Researcher: A glutamate lies on a loop of our target, NADH oxidase from the Terrabacteria group, in a patch of mixed charged and hydrophobic residues. We want a nanobody against this protein.

The target sequence, possibly a single domain, is: MGDCATVYDNARKDTSYIALASNAVRTGIVGAYNACGHELEGIGVQGSNGISIYGLHMVSTGLTLEKAKAAGYNAVETGFNDLQKPEFMKHDNYEVAIKIVFDKDSREILGAQMVSRDSAISMGIHMFSLAIQEHVTIEKLALTDLFFLPHFNKPYNYITMAALTAEK

The starting nanobody is: QVQLQESGGGLVQPGGSLRLSCAASGFTFSRSNMRWYRQAPGEEREFVAFITYDGLTTNYADSVKGRFTISRDNGKNTLYLQMNSLKPEDTAVYFCVAQPSLPTLSWGQGTQVTVSS

In silico complex, binder last:
Amino acid sequence: MGDCATVYDNARKDTSYIALASNAVRTGIVGAYNACGHELEGIGVQGSNGISIYGLHMVSTGLTLEKAKAAGYNAVETGFNDLQKPEFMKHDNYEVAIKIVFDKDSREILGAQMVSRDSAISMGIHMFSLAIQEHVTIEKLALTDLFFLPHFNKPYNYITMAALTAEK
Amino acid sequence: QVQLQESGGGLVQPGGSLRLSCAASGFTFSRSNMRWYRQAPGEEREFVAFITYDGLTTNYADSVKGRFTISRDNGKNTLYLQMNSLKPEDTAVYFCVAQPSLPTLSWGQGTQVTVSS
Repeated sequence: MGDCATVYDNARKDTSYIALASNAVRTGIVGAYNACGHELEGIGVQGSNGISIYGLHMVSTGLTLEKAKAAGYNAVETGFNDLQKPEFMKHDNYEVAIKIVFDKDSREILGAQMVSRDSAISMGIHMFSLAIQEHVTIEKLALTDLFFLPHFNKPYNYITMAALTAEK
Repeated sequence: QVQLQESGGGLVQPGGSLRLSCAASGFTFSRSNMRWYRQAPGEEREFVAFITYDGLTTNYADSVKGRFTISRDNGKNTLYLQMNSLKPEDTAVYFCVAQPSLPTLSWGQGTQVTVSS
């Protein structure tokens, strides 16, 4: 209890200092879990998974970059960090970090990961689970009609921006 | 269980043509994107061509672009690779590859293509 809570609190602080779009965020959270005797098996593996640690939410589906490479894909990733809502929305407006793994050869999405204090990412990852199941390409994701309303998102939200910045 | 059987390989002179076929079963072929890969002796597997489940989108490695054409017949559950203007560098075992679901790429056994004078 005491040592575990202290380890999680330190990992949370380190995670907040490290950019949310980096592997360091996942590494810090995984390290905290392992130090407390937990096995963090649901993040970065097959299927849709999530964890919430001290108000920081992390969700994933499909393959991580390293697992996709190990499975024989010519895997690459794209990412984006942005506020969930326009900057003028001052309340409940948190940064979201997203990474999308795709196959450079076929352009198909192989996996996705999101980290935010905004719990809405838990529903956003399910869209990626379907996209993987249906062989959606990174280009098709970039062209997907995602609505805009300032209480929910930006006109070019972080999902679209990540897809648009994907390397060719 | 996914089954992929390649055929149509053989020995051909430079500049010649071959058509590879891949008979598919054990999954819904018409909902699976399909690929060709190749592997020369002592080398890693190399991407050749990709086609979407509906046949409307294709992609090719730069080394074969303009010479090779991937196609599919969803009515016969068969994938094809038309190889024209073959070069000695195209000598390899050619593999049919399916991705019916994550995380697994399912590979055929391969068919040998040899381009030699």

How should I read the results?

Modeller: Every structure and binding effect here is computed, and however believable, none is measured. Numbering runs sequentially along each chain, with no antibody scheme. Each trial changes a nanobody residue in the parent sequence, meaning the best design so far. The starting design has no reliable predicted placement on the target.

Researcher: Is proline in place of Arg31, in CDR1, predicted to bind better, worse or the same?

Modeller: Worse. Neither version docks convincingly, so contacts cannot explain it. Proline removes a positive charge and restricts the backbone, and either could matter. Arg31 stays.

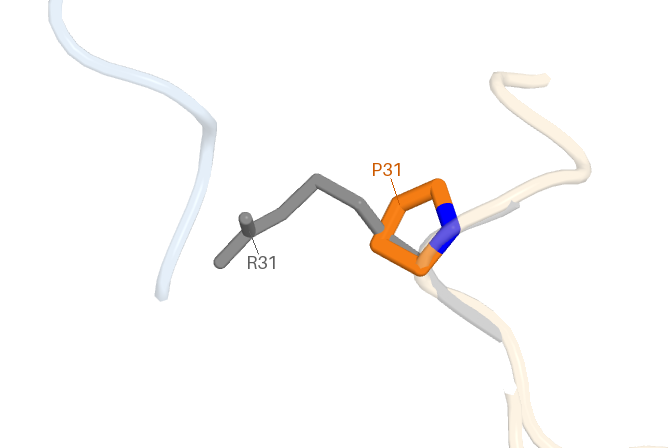
Proline in place of Arg31, with the old binder overlaid on the new pose and no target residue near enough to draw; in close-ups, old side chains are gray, new ones orange and target residues blue. Each close-up shows one of several predicted models, with close polar atoms joined by dashes; only those that persist from model to model count as bonds in the text.

Researcher: Is asparagine in place of Arg35, also in CDR1, worse than the parent sequence?

Modeller: Yes, it is predicted to be worse. A long, charged side chain becomes short and neutral, but the placement is uncertain before and after, so I cannot point to a lost partner. We keep Arg35.

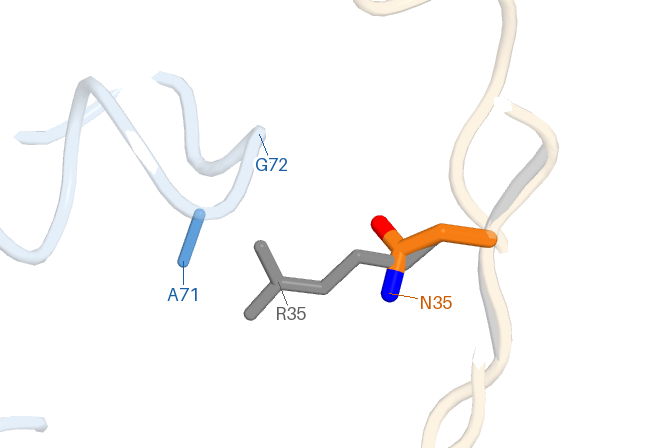
Asparagine in place of Arg35, with the old binder overlaid on the new pose, near target Ala71 and Gly72.

Researcher: Does serine in place of Asn33, in the same loop, leave binding intact?

Modeller: Yes, and the prediction improves. The nanobody now takes a definite position, with Ser33 hydrogen bonding to the target's loop glutamate, Glu108, and resting against its His135. A small hydroxyl side chain probably fits between them more easily than an amide. This becomes the parent sequence.

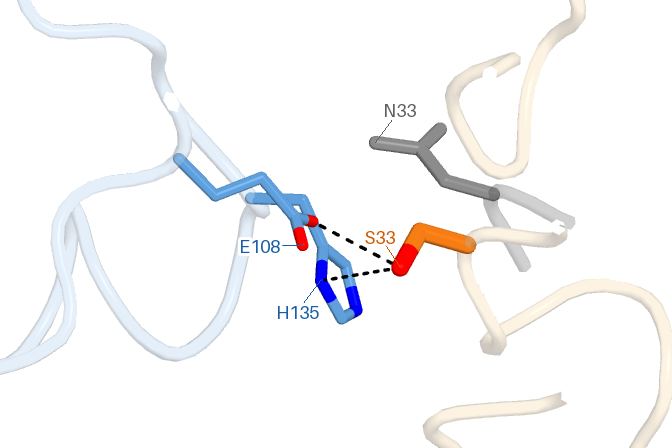
Serine in place of Asn33, with target Glu108 and His135.

Researcher: How does serine in place of Asn59, in CDR2, compare?

Modeller: Predicted binding is worse. Asn59 hydrogen bonds to the backbone of target Asp105, and with serine the complex becomes uncertain again. Serine can form hydrogen bonds too, but may be too short to reach that backbone. Asn59 stays.

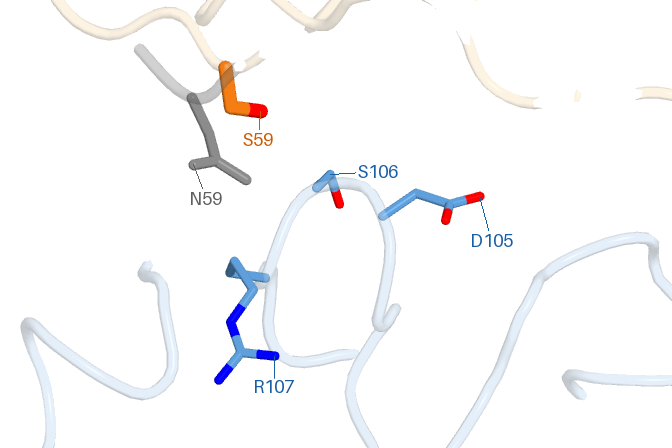
Serine in place of Asn59, with target Asp105, Ser106 and Arg107.

Researcher: Is glutamine in place of Thr57, also in CDR2, a step down?

Modeller: Yes, in the prediction. Thr57 hydrogen bonds to Lys140 on a target helix, whereas the variant has no dependable pose. Glutamine is longer and more flexible, so it may hold its polar group less precisely. We keep threonine.

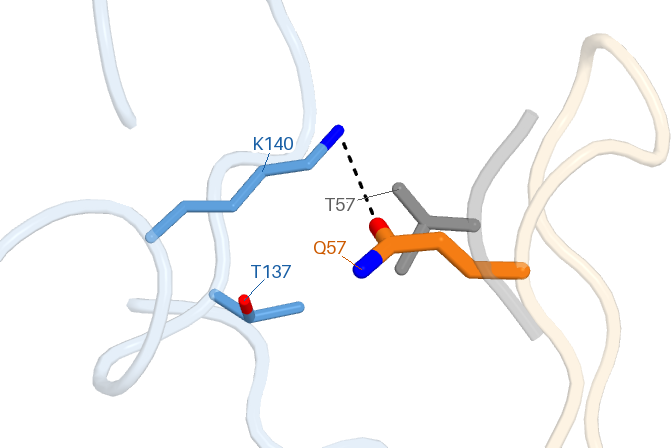
Glutamine in place of Thr57, with target Thr137 and Lys140.

Researcher: Does binding survive aspartate in place of Asn59?

Modeller: No, it is predicted to suffer badly. The parent's hydrogen bond to the target's Asp105 backbone gives way to an unresolved placement. Aspartate is about the size of asparagine, but it cannot donate a hydrogen bond and would bring negative charge to an acidic loop. Taken with serine, this suggests the position needs both reach and a neutral donor. Asn59 remains.

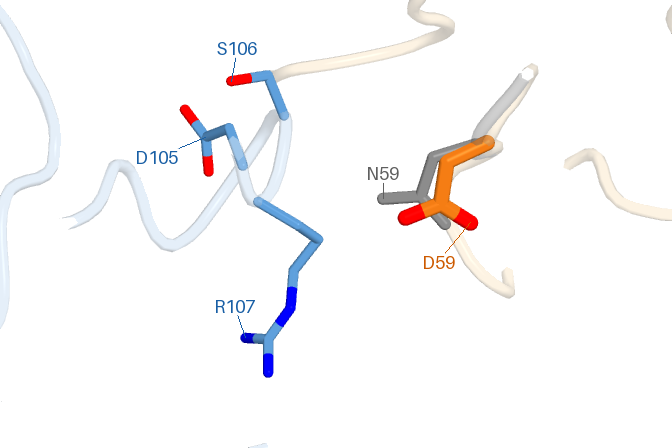
Aspartate in place of Asn59, with the variant overlaid on the earlier pose, beside target Asp105, Ser106 and Arg107.

Researcher: Is leucine in place of Arg31 better, worse or the same?

Modeller: Worse, as modelled. Arg31 hydrogen bonds through its backbone to target His135, and the leucine version does not settle into a clear pose. Leucine has the same backbone, so that bond alone does not explain it. Both leucine and proline remove a long, charged side chain, which may be what counts. Arg31 is retained.

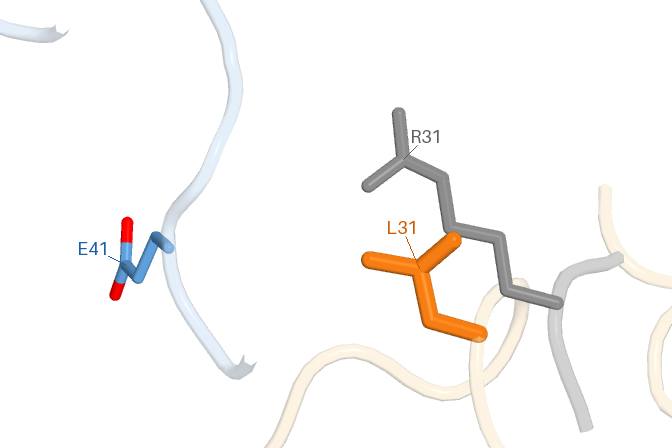
Leucine in place of Arg31, with target Glu41.

Researcher: Is asparagine in place of Leu105, in CDR3, worse?

Modeller: Yes, far worse by prediction. The nanobody's Leu105 lies against target Tyr73, while the asparagine variant cannot be placed reliably. A polar amide is probably a poor substitute for a hydrophobic side chain covering an aromatic ring. Leucine stays.

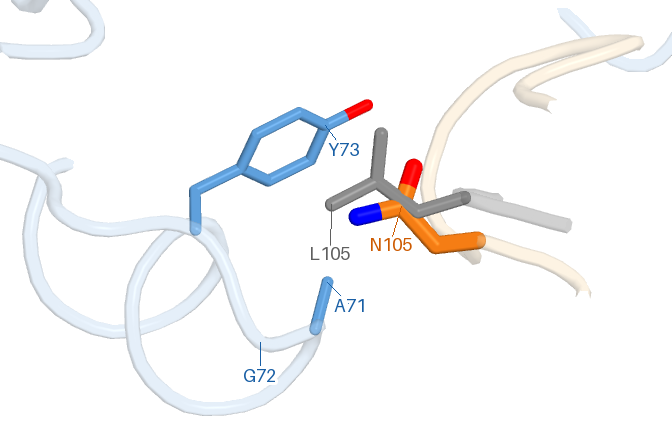
Asparagine in place of Leu105, with target Ala71, Gly72 and Tyr73.

Researcher: Does phenylalanine in place of Leu102, also in CDR3, preserve binding?

Modeller: Yes, and the predicted gain is large. Leu102 sits against a hydrophobic cluster of target Leu63, Leu110 and Ile132. Phenylalanine keeps those contacts and also reaches the target's Gln46 and Gly62, so the larger ring seems to fill the space more completely. The gain comes even though nanobody Arg35 loses a salt bridge to target Asp103, and nanobody Gln99 stops packing against target Tyr73. Phe102 joins Ser33 in the parent sequence.

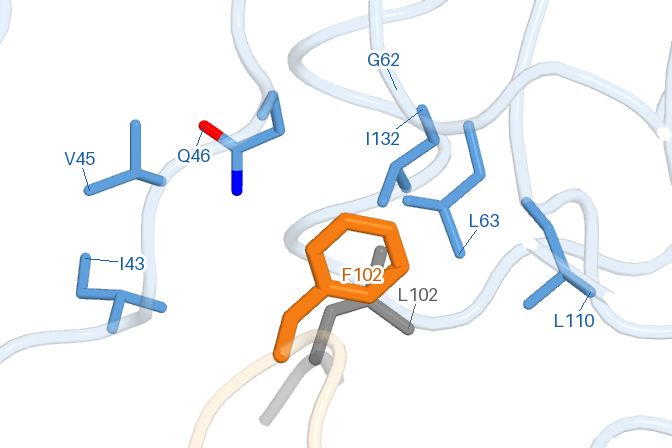
Phenylalanine in place of Leu102, with target Ile43, Val45, Gln46, Gly62, Leu63, Leu110 and Ile132.

Researcher: Where does arginine in place of Ser33 stand against that parent?

Modeller: It is predicted to bind far worse. Arg33 replaces serine's hydrogen bond to target Glu108 with a salt bridge, and presses against both Glu108 and His135. But the nanobody's Arg35 loses its own salt bridge to Glu108, its Phe50 loses contact with that glutamate, and its Arg31 loses a salt bridge to target Glu134. The return of the Arg35 bridge to Asp103 and the Gln99 packing on Tyr73 does not compensate. The bulky side chain appears to win its salt bridge at its neighbours' expense. Ser33 stays.

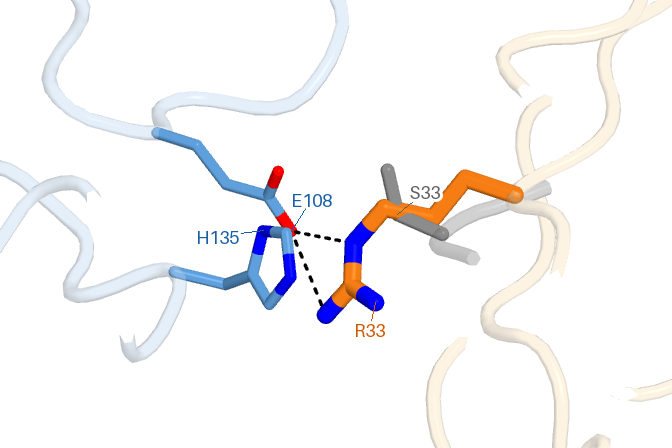
Arginine in place of Ser33, with target Glu108 and His135.

Researcher: Does tyrosine in place of Pro103, in CDR3, make things worse?

Modeller: Yes, much worse in the model. Pro103 touches target Leu63 and hydrogen bonds through its backbone to target Tyr73. With tyrosine, no trustworthy pose emerges. The ring may be too large, or the loop may need proline's rigidity. We keep Pro103.

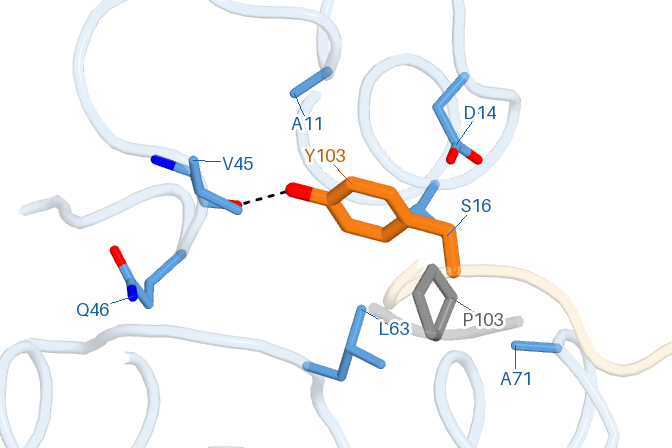
Tyrosine in place of Pro103, with target Ala11, Asp14, Ser16, Val45, Gln46, Leu63 and Ala71.

Researcher: Is binding intact with aspartate in place of Ser33?

Modeller: No, predicted binding is impaired. Serine's hydrogen bond to target Glu108 is replaced by one to His135, and two negative charges now sit close together. As with arginine, the nanobody's Arg35 and Phe50 lose Glu108 and its Arg31 loses Glu134, while Arg35 pairs with target Asp103. Repulsion probably contributes, though the shared losses suggest that either replacement unsettles the same network. Serine remains.

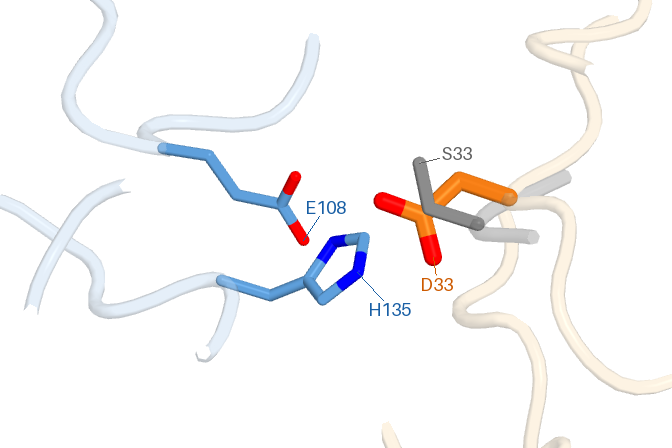
Aspartate in place of Ser33, with target Glu108 and His135.

Researcher: Is proline in place of Leu105 better, worse or equivalent?

Modeller: Far worse, by prediction. Leucine now covers target Gly72 as well as Tyr73, and proline leaves the docking in doubt. Proline is largely nonpolar, but short and constraining. Together with asparagine, it suggests this spot needs a hydrophobic side chain that projects outward. Leu105 is kept.

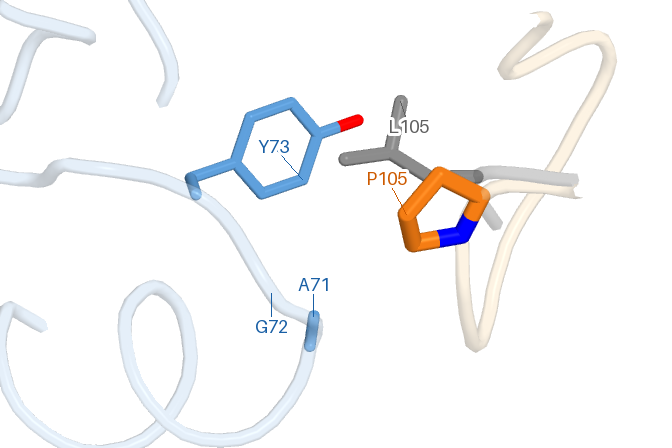
Proline in place of Leu105, with the variant overlaid on the earlier pose, beside target Ala71, Gly72 and Tyr73.

Researcher: Is leucine in place of Ser33 worse than the parent sequence?

Modeller: Yes, the predicted drop is large. Leucine cannot reproduce the hydroxyl's bond to target Glu108, and the model no longer finds a convincing arrangement. Asparagine, arginine, aspartate and leucine are all larger than serine, so I infer a tight, polar space. Ser33 stays.

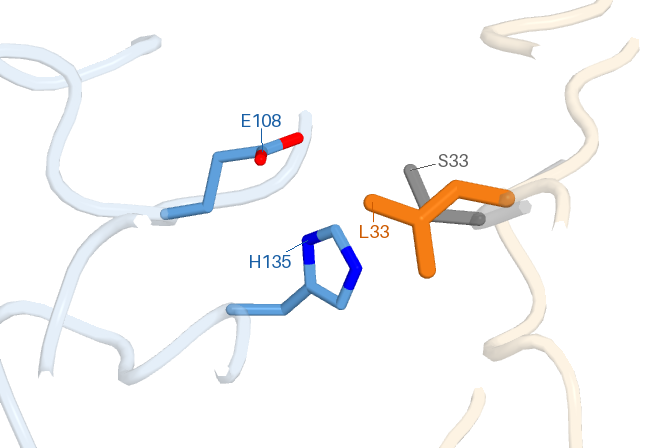
Leucine in place of Ser33, with target Glu108 and His135.

Researcher: Does aspartate in place of Tyr53, in CDR2, leave binding intact?

Modeller: Yes, and it is predicted to improve it. Tyr53 hydrogen bonds to target Glu134 and leans on His135. Aspartate keeps only the His135 contact, so the contacts do not account for the gain. Removing a bulky ring might ease the fit, but that is a guess. Asp53 enters the parent sequence.

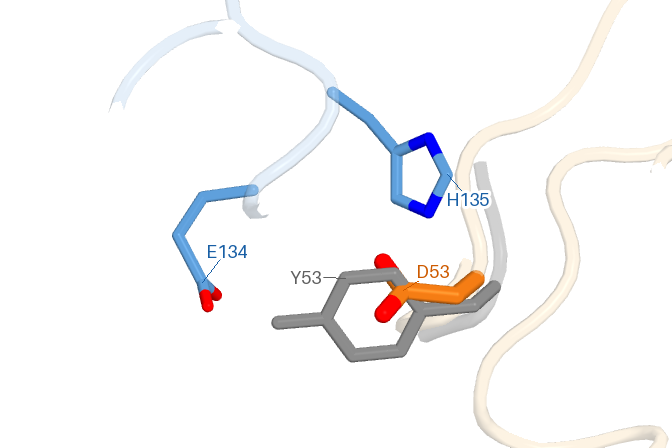
Aspartate in place of Tyr53, with target Glu134 and His135.

Researcher: And how does methionine in place of Pro103 compare?

Modeller: Predicted binding is far worse. Methionine still touches target Leu63, but the backbone hydrogen bond to Tyr73 disappears. Nearby, the nanobody's Leu105 loses contact with target Gly72 and gains a backbone-to-backbone hydrogen bond with Ala71. Since tyrosine also fares badly, proline's compact, rigid ring probably holds CDR3 in a shape that suits this surface. Pro103 stays.

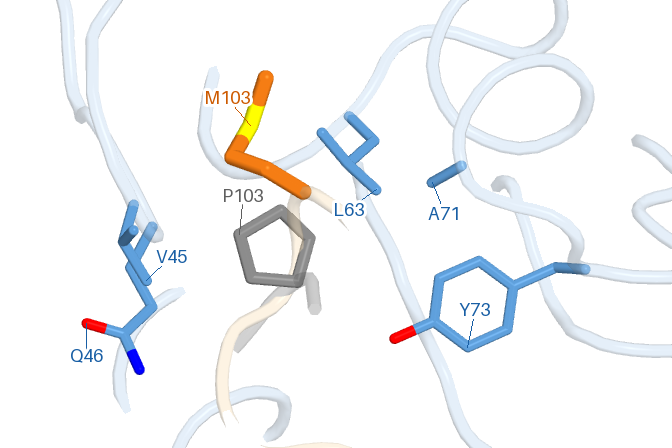
Methionine in place of Pro103, with target Val45, Gln46, Leu63, Ala71 and Tyr73.

Researcher: Which design comes out best overall?

Modeller: The one with serine in place of Asn33, aspartate in place of Tyr53 and phenylalanine in place of Leu102. It has a confidently modelled interface and is predicted to bind far better than the start.

Its sequence is: QVQLQESGGGLVQPGGSLRLSCAASGFTFSRSSMRWYRQAPGEEREFVAFITDDGLTTNYADSVKGRFTISRDNGKNTLYLQMNSLKPEDTAVYFCVAQPSFPTLSWGQGTQVTVSS

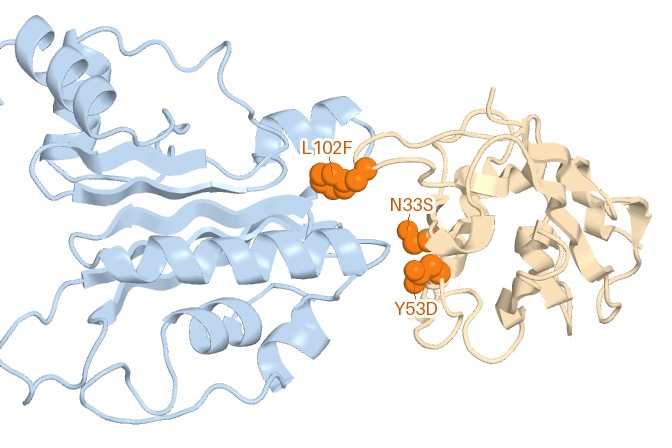
The whole final complex, with the target pale blue, the nanobody pale orange and side chains that differ from the start as orange spheres.

Researcher: So what does this target want from a binder?

Modeller: The predictions favor hydrophobic packing from CDR3 beside a closely fitted polar network. In CDR3, they favor a large aromatic Phe102 against target Gly62, Leu63, Leu110 and Ile132, a rigid Pro103 against Leu63 and Tyr73, and a hydrophobic Leu105 over Gly72 and Tyr73.

Around target Glu108, they favor a small hydroxyl at nanobody position 33 and a positive Arg35 for the salt bridge. The nanobody's Arg31 and Asp53 meet target His135, though why those side chains are preferred is less clear. Its compact Thr57 hydrogen bonds to Lys140, and its neutral Asn59 to the Asp105 backbone.

Other nanobody contacts are untested by any change: Tyr37 and Phe47 in the framework meet target Asp105, Phe50 lies on Ser106 and Glu108, and Gln99 hydrogen bonds to Tyr73.

The predictions argue against bulk or charge at nanobody position 33, a shorter or acidic residue at 59, a longer one at 57, a polar residue or proline at 105, and giving up Pro103 or either CDR1 arginine.